The target is a PIN domain-containing protein from Actinomycetota.

Target sequence: MGRYELTYLLDTHTLLWALTDPKRLGPRARAVIEDRSDRLLTSAASAWELATKSRLGKLPQADALLGAYTRYLDRLGVVRLPIDDEHALLAGRLEWDHRDPFDRMLAAQAMVESLVIVTADAAFAGCRGVQTLW

Starting antibody Fv, numbered sequentially along VH and along VL: VH: QVELVQSGAEVKKPGESLKISCKGSGYTFTDYRIGWVRQAPGKGLEWMGIILALVDHTRYSPSFQGQVTISADKSISTAYLQWSSLKASDTAMYYCARHPLQYAGFFADYWGQGTLVTVSS VL: DIALTQPASVSGSPGQSITISCTGTSSDVGRYNFVSWYQQHPGKAPKLMIYEVSKRPSGVSNRFSGSKSGNTASLTISGLQAEDEADYYCSSRGNSLSSEVFGGGTKLTVL

Folding the sequences together gives this model.
Amino acid sequence: MGRYELTYLLDTHTLLWALTDPKRLGPRARAVIEDRSDRLLTSAASAWELATKSRLGKLPQADALLGAYTRYLDRLGVVRLPIDDEHALLAGRLEWDHRDPFDRMLAAQAMVESLVIVTADAAFAGCRGVQTLW
Amino acid sequence: QVELVQSGAEVKKPGESLKISCKGSGYTFTDYRIGWVRQAPGKGLEWMGIILALVDHTRYSPSFQGQVTISADKSISTAYLQWSSLKASDTAMYYCARHPLQYAGFFADYWGQGTLVTVSS
Amino acid sequence: DIALTQPASVSGSPGQSITISCTGTSSDVGRYNFVSWYQQHPGKAPKLMIYEVSKRPSGVSNRFSGSKSGNTASLTISGLQAEDEADYYCSSRGNSLSSEVFGGGTKLTVL
């Protein structure tokens, strides 16, 4: 019985913790990120969320990351996933009562692009069609 | 006991419309994607497109974008492939196939029996 | 979109092992483990034999194995039998993550 090869989409806090505080990662999330043999993606939505929360003073640990964003992603081996119209239209129309636009974008991209979201956020359990890992 | 049952063979003339069906049973229809594959006589397999009925999301191969319409009725666990105006070059066997959701290796685990479409005058 | 190259035909004698190749690029087959293999007998629907390069679905004989090296994936059939005579297609995910591209197919003849 072989192991399934998966493509992973890091949620915003998972990306931040992978770069700044890996001990906060769940054990399966840490294994996936450290294995480097799995494919890791980050959404443009997470860049937007980090920049937004840094500007608002809600996430000061993100400031150093934002100063060299591309370099840190490259060192972690994370590929950037842009947002397109298919992602955005689905994110807007998902039948999910969760209102966070960043999370709705991650869910939509995961469905459209067949990705597993690496997240500790239990809210994703309410979104049918999304698989998570922590 | 997963099964995909397609509608029967069709003999049509150029310019006519056609809608063929693929009914899934033995599994939860909205937990999987349904893809469509064309095979012209004596030729290989060509992926046409896919639908996730759960959220009514479709994606087409560039070769088939604007040439066909893929749709689904999740209340009866059925996917459809349709043409507004058939051409003789549409003569082929058409398969539906089920794709597991959230797998990195995008593949079809179960296939319908095929629907032969013959377009001739 | 991506392209997968297979030989048009291969042949072997009963009991032998044969290998069918599927060549892509460093951006697809070489980078990801998305290769699948389908068997198609004449007049029949394709059947999944291998997924994610080397994994067998339940019910597929262990005579069928998959591997890859560099940009080339391979399907190996050991202990060749007459009923293995069929067309074989590799596939991989396309440039769009939720899409599939097939190779041109390989006809296996059992001599």
């Amino acid at each position: 019985m072989g192991r399934y090869e998966l493509t992973y989409l890091l949620d915003t806090h998972t990306l931040l913790w992978a770069l700044t505080d890996p001990k906060r990662l769940g054990p399966r999330a840490r294994a996936v990120i450290e294995d480097r043999s799995d494919r890791l993606l980050t959404s443009a939505a997470s860049a937007w969320e980090l920049a937004t929360k840094s500007r608002l003073g809600k996430l000061p640990q993100a400031d150093a990351l934002l100063g060299a964003y591309t370099r840190y992603l490259d060192r972690l081996g994370v590929v950037r996933l842009p947002i397109d119209d298919e992602h955005a239209l689905l994110a807007g129309r998902l039948e999910w009562d969760h209102r966070d636009p960043f999370d709705r974008m991650l869910a939509a991209q995961a469905m459209v692009e067949s990705l597993v979201i690496v997240t500790a956020d239990a809210a994703f359990a309410g979104c049918r069609g999304v698989q998570t890992l922590w | 006991q997963v099964e995909l049952v397609q509608s029967g063979a069709e003999v049509k003339k150029p310019g006519e419309s056609l809608k063929i069906s693929c009914k899934g049973s033995g599994y939860t229809f909205t937990d999987y994607r349904i893809g469509w594959v064309r095979q012209a006589p004596g030729k290989g397999l060509e992926w046409m497109g896919i639908i996730l009925a759960l959220v009514d999301h479709t994606r087409y191969s560039p070769s088939f974008q604007g040439q066909v319409t893929i749709s689904a009725d999740k209340s009866i666990s059925t996917a459809y492939l349709q043409w507004s105006s058939l051409k003789a070059s549409d003569t082929a066997m058409y398969y539906c196939a089920r794709h597991p959701l959230q797998y990195a290796g995008f593949f079809a685990d179960y296939w319908g029996q095929g629907t032969l479409v013959t377009v001739s005058s | 979109d991506i392209a997968l190259t297979q030989p048009a035909s291969v042949s072997g004698s009963p009991g032998q092992s044969i290998t069918i190749s599927c060549t892509g690029t460093s951006s697809d087959v070489g980078r990801y483990n998305f290769v699948s293999w389908y068997q198609q007998h004449p007049g029949k629907a394709p059947k999944l034999m291998i997924y994610e390069v080397s994994k067998r679905p339940s019910g597929v004989s262990n005579r069928f194995s998959g591997s890859k090296s560099g940009n080339t994936a391979s399907l190996t059939i050991s202990g060749l039998q007459a009923e293995d005579e069929a067309d074989y297609y590799c596939s991989s995910r396309g440039n769009s993550l939720s899409s599939e591209v097939f190779g041109g197919g390989t006809k296996l003849t059992v001599l």

All structures and binding outcomes here are predicted rather than measured.

## Variant 1

With VH Tyr103 to Lys in place, the binder is predicted to underperform the starting design, which remains the baseline. The CDR-H3 tyrosine only grazes target Leu6. The lysine variant has no reliable pose, and so light an original contact does not explain the loss.

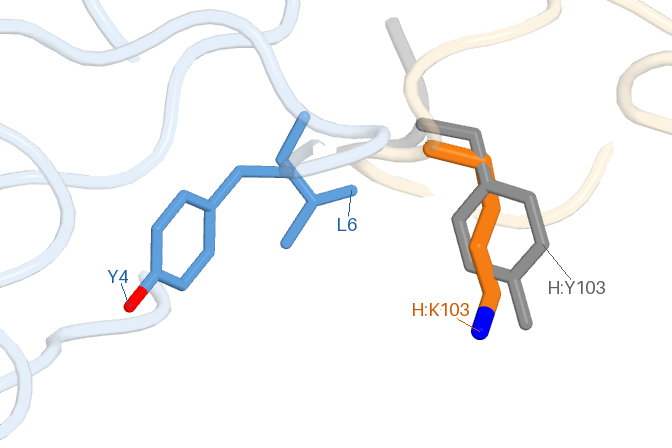
VH Tyr103 to Lys near target Tyr4 and Leu6, with the old side chain gray, the new one orange and target residues blue. In every panel, a dashed line is a polar contact in that particular model; only those that persist from model to model count as bonds in the text.

## Variant 2

Combining VH Tyr103 to Phe with VH Ala104 to Leu is predicted to reduce affinity. In the baseline, Tyr103 brushes target Leu6, and its CDR-H3 neighbor Ala104 rests against target Glu5 and Leu6. Leucine may be too bulky there, but the variant cannot be placed with confidence, and losing the tyrosine hydroxyl could also matter.

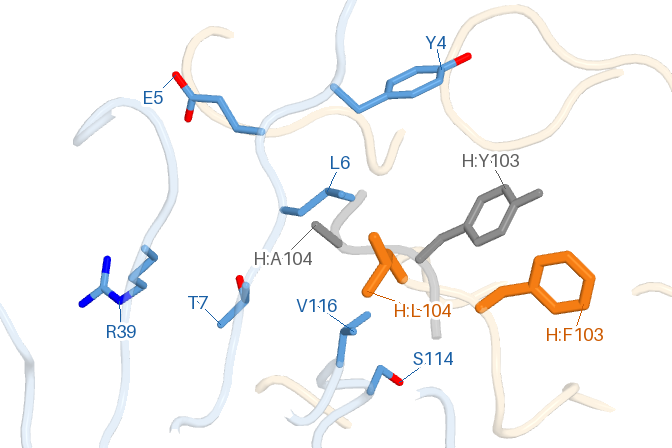
VH Ala104 to Leu and VH Tyr103 to Phe, with target residues including Tyr4, Glu5 and Leu6.

## Variant 3

VH Phe106 to Ile with VL Tyr51 to His increases predicted affinity, and the pair enters the baseline. In CDR-H3, both phenylalanine and isoleucine only skim target Ser114. In the VL framework, Tyr51 has no persistent contact, whereas histidine packs against target Tyr4. This new contact between ring-bearing residues is a plausible cause, although neither mutation is tested alone.

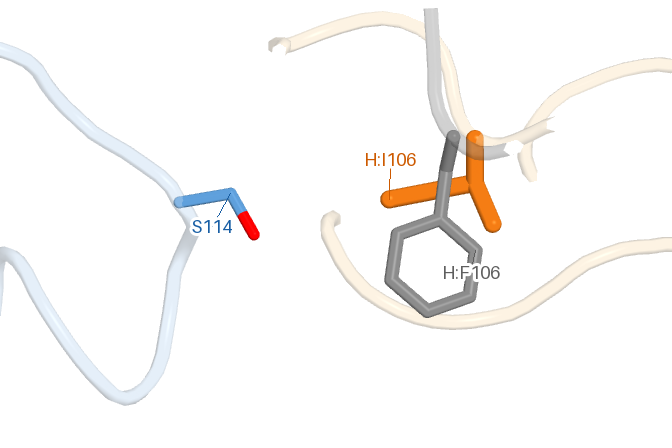
VH Phe106 to Ile beside target Ser114.

## Variant 4

With VH Val55 to Ile and VH Tyr103 to Leu, predicted binding falls sharply. Val55 in CDR-H2 sits against target Leu90 and Met111 while its backbone hydrogen-bonds to target Arg93, and Tyr103 now lies against target Tyr4. No dependable pose emerges for the variant. The extra carbon may crowd a snug hydrophobic patch, or the change beside Tyr4 may be responsible.

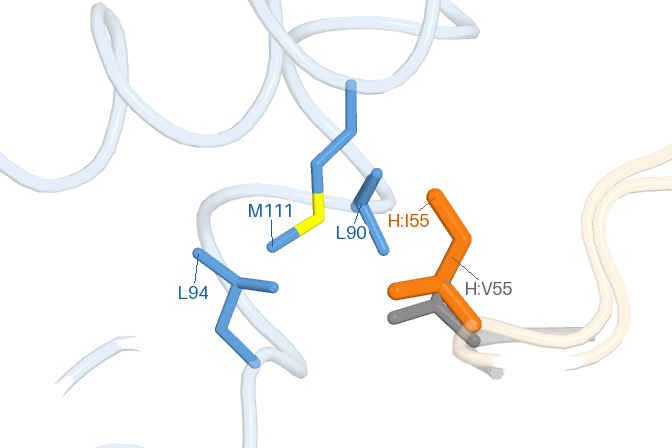
VH Val55 to Ile, laid onto the baseline pose, with target Leu90, Leu94 and Met111.

## Variant 5

VL Arg93 to Pro is a probable impairment in the prediction. This CDR-L3 arginine has no stable target contact, and the variant's placement is uncertain, so the contacts offer no explanation. Proline restricts the backbone and might distort the loop.

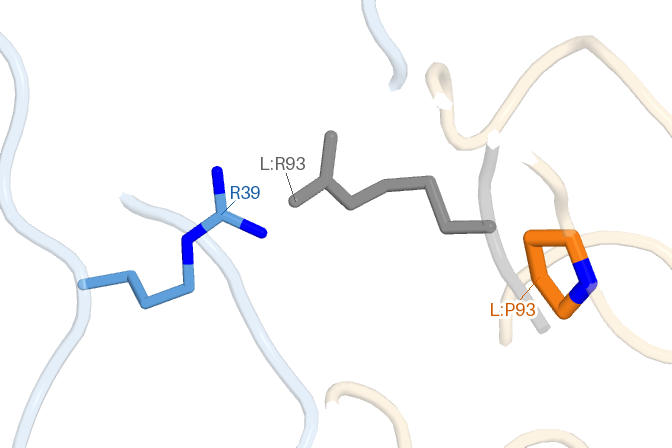
VL Arg93 to Pro, with target Arg39.

## Variant 6

Against the baseline, VH Arg33 to Trp ranks lower for predicted binding. The CDR-H1 arginine hydrogen-bonds to target Ser114 and the backbone of target Met111. The variant's binding mode is unresolved, but a rigid indole with a single donor seems poorly suited to serving both partners.

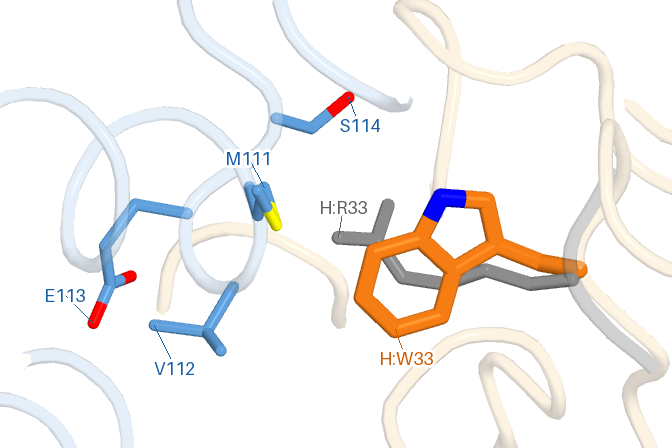
VH Arg33 to Trp, with target Met111 through Ser114.

## Variant 7

With VH Leu52 to Tyr and VL Leu97 to Ile, the binder is expected to underperform the baseline by a wide margin. Leu52 in CDR-H2 lightly touches target Met111, and Leu97 in CDR-L3 leans on target Glu113. Either the larger ring or the shifted branch point could disturb the fit along this helix, but no trustworthy pose is available to distinguish them.

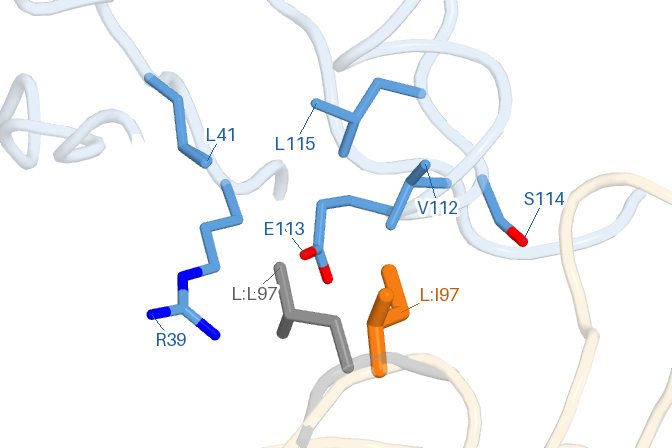
VL Leu97 to Ile, laid onto the baseline pose, with target Arg39, Leu41 and Val112 through Leu115.

## Variant 8

VH Thr28 to Gly with VH Leu54 to Glu is computed to reduce affinity greatly. Both original residues meet target Arg128, Thr28 marginally from CDR-H1 and Leu54 more closely from CDR-H2. Glutamate could in principle pair with arginine, yet no convincing complex forms. Lost nonpolar packing or a loop loosened by glycine may outweigh any attraction.

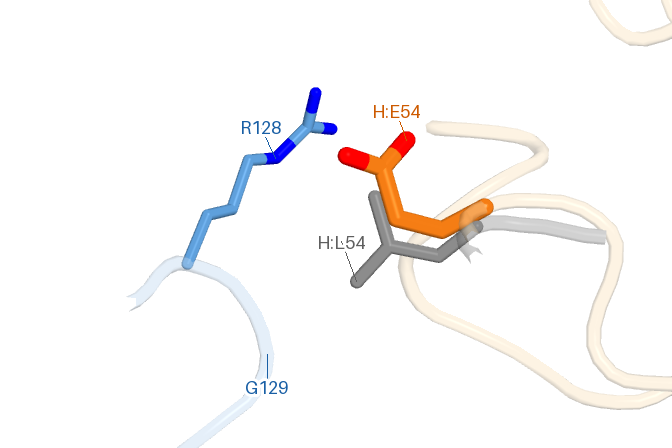
VH Leu54 to Glu, laid onto the baseline pose, with target Arg128 and Gly129.

## Variant 9

VH Tyr103 to Lys, tried on the current baseline, increases predicted affinity and is carried forward. Tyrosine's packing against target Tyr4 gives way to a glancing contact with target Leu6, which does not explain the gain. The same mutation fares worse in variant 1, so its effect appears to depend on VH Ile106, VL His51 or both.

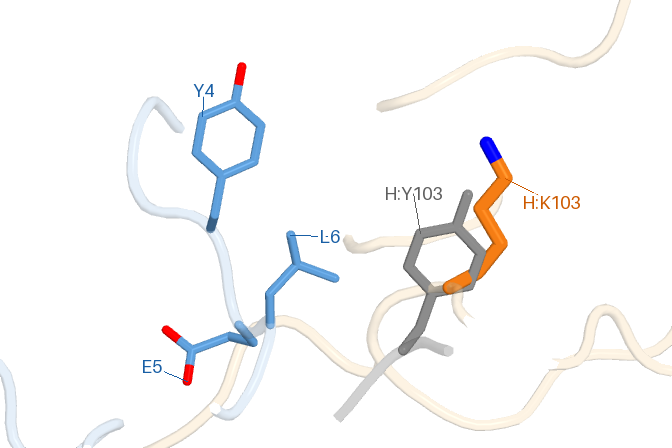
VH Tyr103 to Lys, with target Tyr4, Glu5 and Leu6.

## Variant 10

With VH Val55 to Tyr and VH Arg59 to Asn in CDR-H2, modelled binding drops steeply. The variant cannot be positioned reliably. Tyrosine may overfill valine's place against target Leu90 and Met111, and neutral asparagine cannot reproduce arginine's salt bridges to target Glu86 and Glu113. Either could account for the decline.

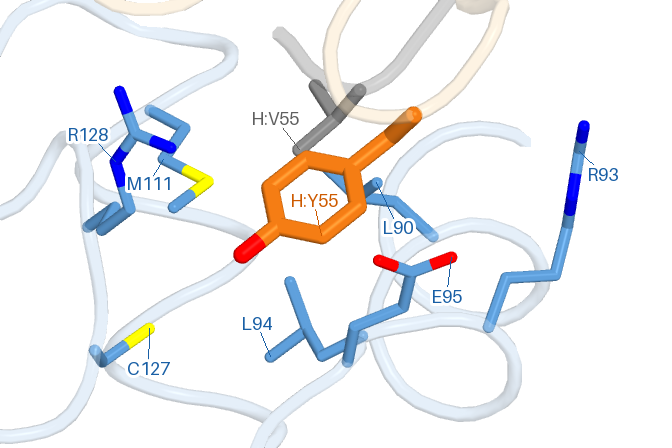
VH Val55 to Tyr, with target residues including Leu90, Arg93 and Met111.

## Variant 11

VH Asp31 to Glu with VL Asn33 to Phe is predicted to be a severe impairment. Asp31 in CDR-H1 forms a salt bridge with target Arg128, and Asn33 in CDR-L1 rests on target Glu5. The new contacts are uncertain. A longer acid may misalign the bridge, and a phenyl ring may be a poor neighbor for Glu5.

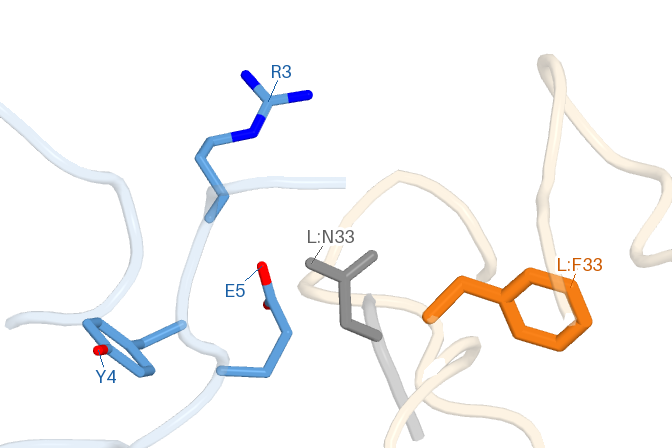
VL Asn33 to Phe, laid onto the baseline pose, with target Arg3, Tyr4 and Glu5.

## Variant 12

Compared with the baseline, VH Gln102 to Gly ranks far lower for predicted binding. The CDR-H3 glutamine hydrogen-bonds to the backbone of target Gly129 and packs against target Gln131. The variant settles into no clear pose, plausibly because glycine removes those side-chain contacts and makes the loop more flexible.

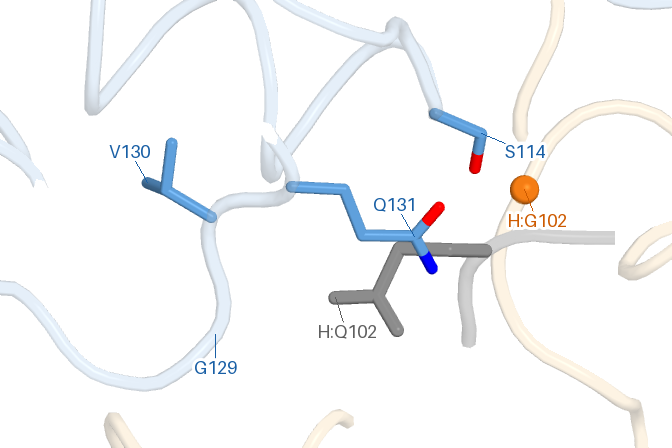
VH Gln102 to Gly, with target Ser114 and Gly129 through Gln131.

## Variant 13

With VH Leu101 to Pro, the binder is predicted to underperform the baseline. The CDR-H3 leucine covers target Gly129, whereas proline keeps no lasting contact with the target. The compact ring probably lacks the reach to meet this target loop.

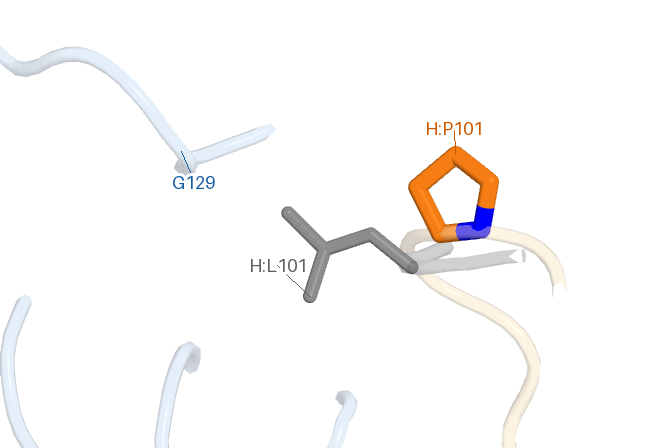
VH Leu101 to Pro, with target Gly129.

## Variant 14

VH Arg33 to Lys is computed to enhance affinity and joins the baseline. Lysine keeps the hydrogen bonds to target Ser114 and the Met111 backbone, and adds one to the backbone of target Val112. Its small ammonium group may fit among the carbonyls at this helix end better than the broader groups of arginine or tryptophan.

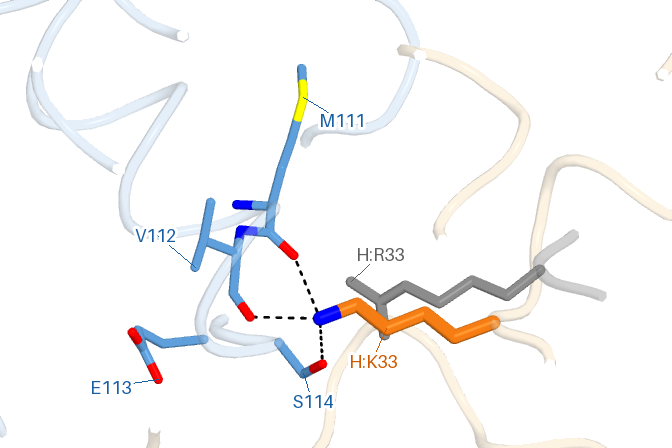
VH Arg33 to Lys, with target Met111 through Ser114.

## Variant 15

VL Arg31 to Gly with VL Glu100 to Trp increases predicted affinity, and both are kept. Arg31 in CDR-L1 only brushes target Val79, whereas glycine makes a backbone hydrogen bond to target Arg39, perhaps helped by removal of a positive charge. Neither residue at VL position 100 contacts the target consistently.

Elsewhere, VH His99 gains packing and a hydrogen bond with target Ser114, and VL Arg93 gains a hydrogen bond to the backbone of target Glu113. This suggests that the loops resettle, an effect that cannot be assigned to either mutation alone.

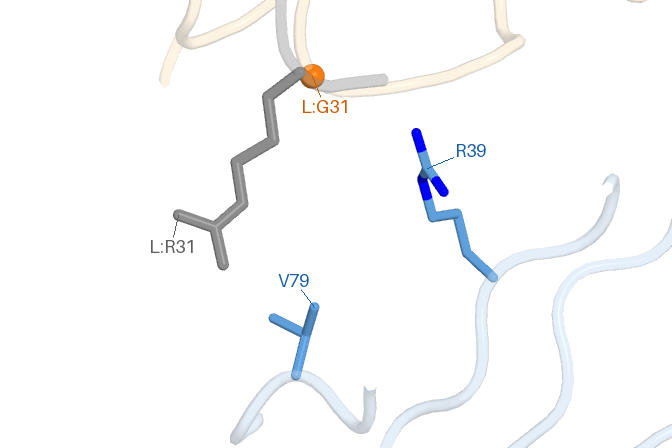
VL Arg31 to Gly, with target Arg39 and Val79.

## Final design and target preferences

The best design carries VH Lys33, Lys103 and Ile106 with VL Gly31, His51 and Trp100. It is predicted to bind far better than the starting design, with moderate confidence in the modelled interface.

Final sequence: VH: QVELVQSGAEVKKPGESLKISCKGSGYTFTDYKIGWVRQAPGKGLEWMGIILALVDHTRYSPSFQGQVTISADKSISTAYLQWSSLKASDTAMYYCARHPLQKAGIFADYWGQGTLVTVSS VL: DIALTQPASVSGSPGQSITISCTGTSSDVGGYNFVSWYQQHPGKAPKLMIHEVSKRPSGVSNRFSGSKSGNTASLTISGLQAEDEADYYCSSRGNSLSSWVFGGGTKLTVL

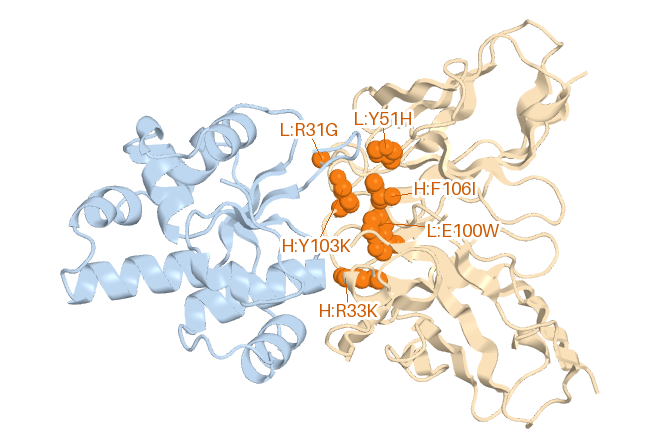
The final complex, with the target pale blue, the binder pale orange and side chains that differ from the start as orange spheres.

The predictions favor hydrogen-bond donors facing target Met111 through Ser114. Lysine is the best residue tried at VH position 33, joined by VH His99, VL Arg93 and the CDR-H3 backbone. Complementary charges surround this stretch: VH Arg59 pairs with target Glu86 and Glu113, VL Arg93 with target Glu113, and VH Asp31 with target Arg128.

For packing, the models favor modest aliphatic side chains, with VH Val55 on target Leu90 and Met111, VH Leu54 on target Arg128 and VH Leu101 on target Gly129. The polar VH Gln102 reaches target Val116 and Gln131, while VL Gly31 and Tyr32 meet target Arg39. In the final complex, target Arg3 through Leu6 are held by VL Glu52, VL Lys55 and VH Lys103, the last favored only after the mutations of variant 3.

The predictions disfavor tryptophan at VH position 33, glycine at VH position 102, and proline at VH position 101 or VL position 93. Paired mutations argue more tentatively against enlarging VH Leu52, Val55 or Ala104, placing an acid at VH position 54, or altering the salt bridges of VH Asp31 and Arg59.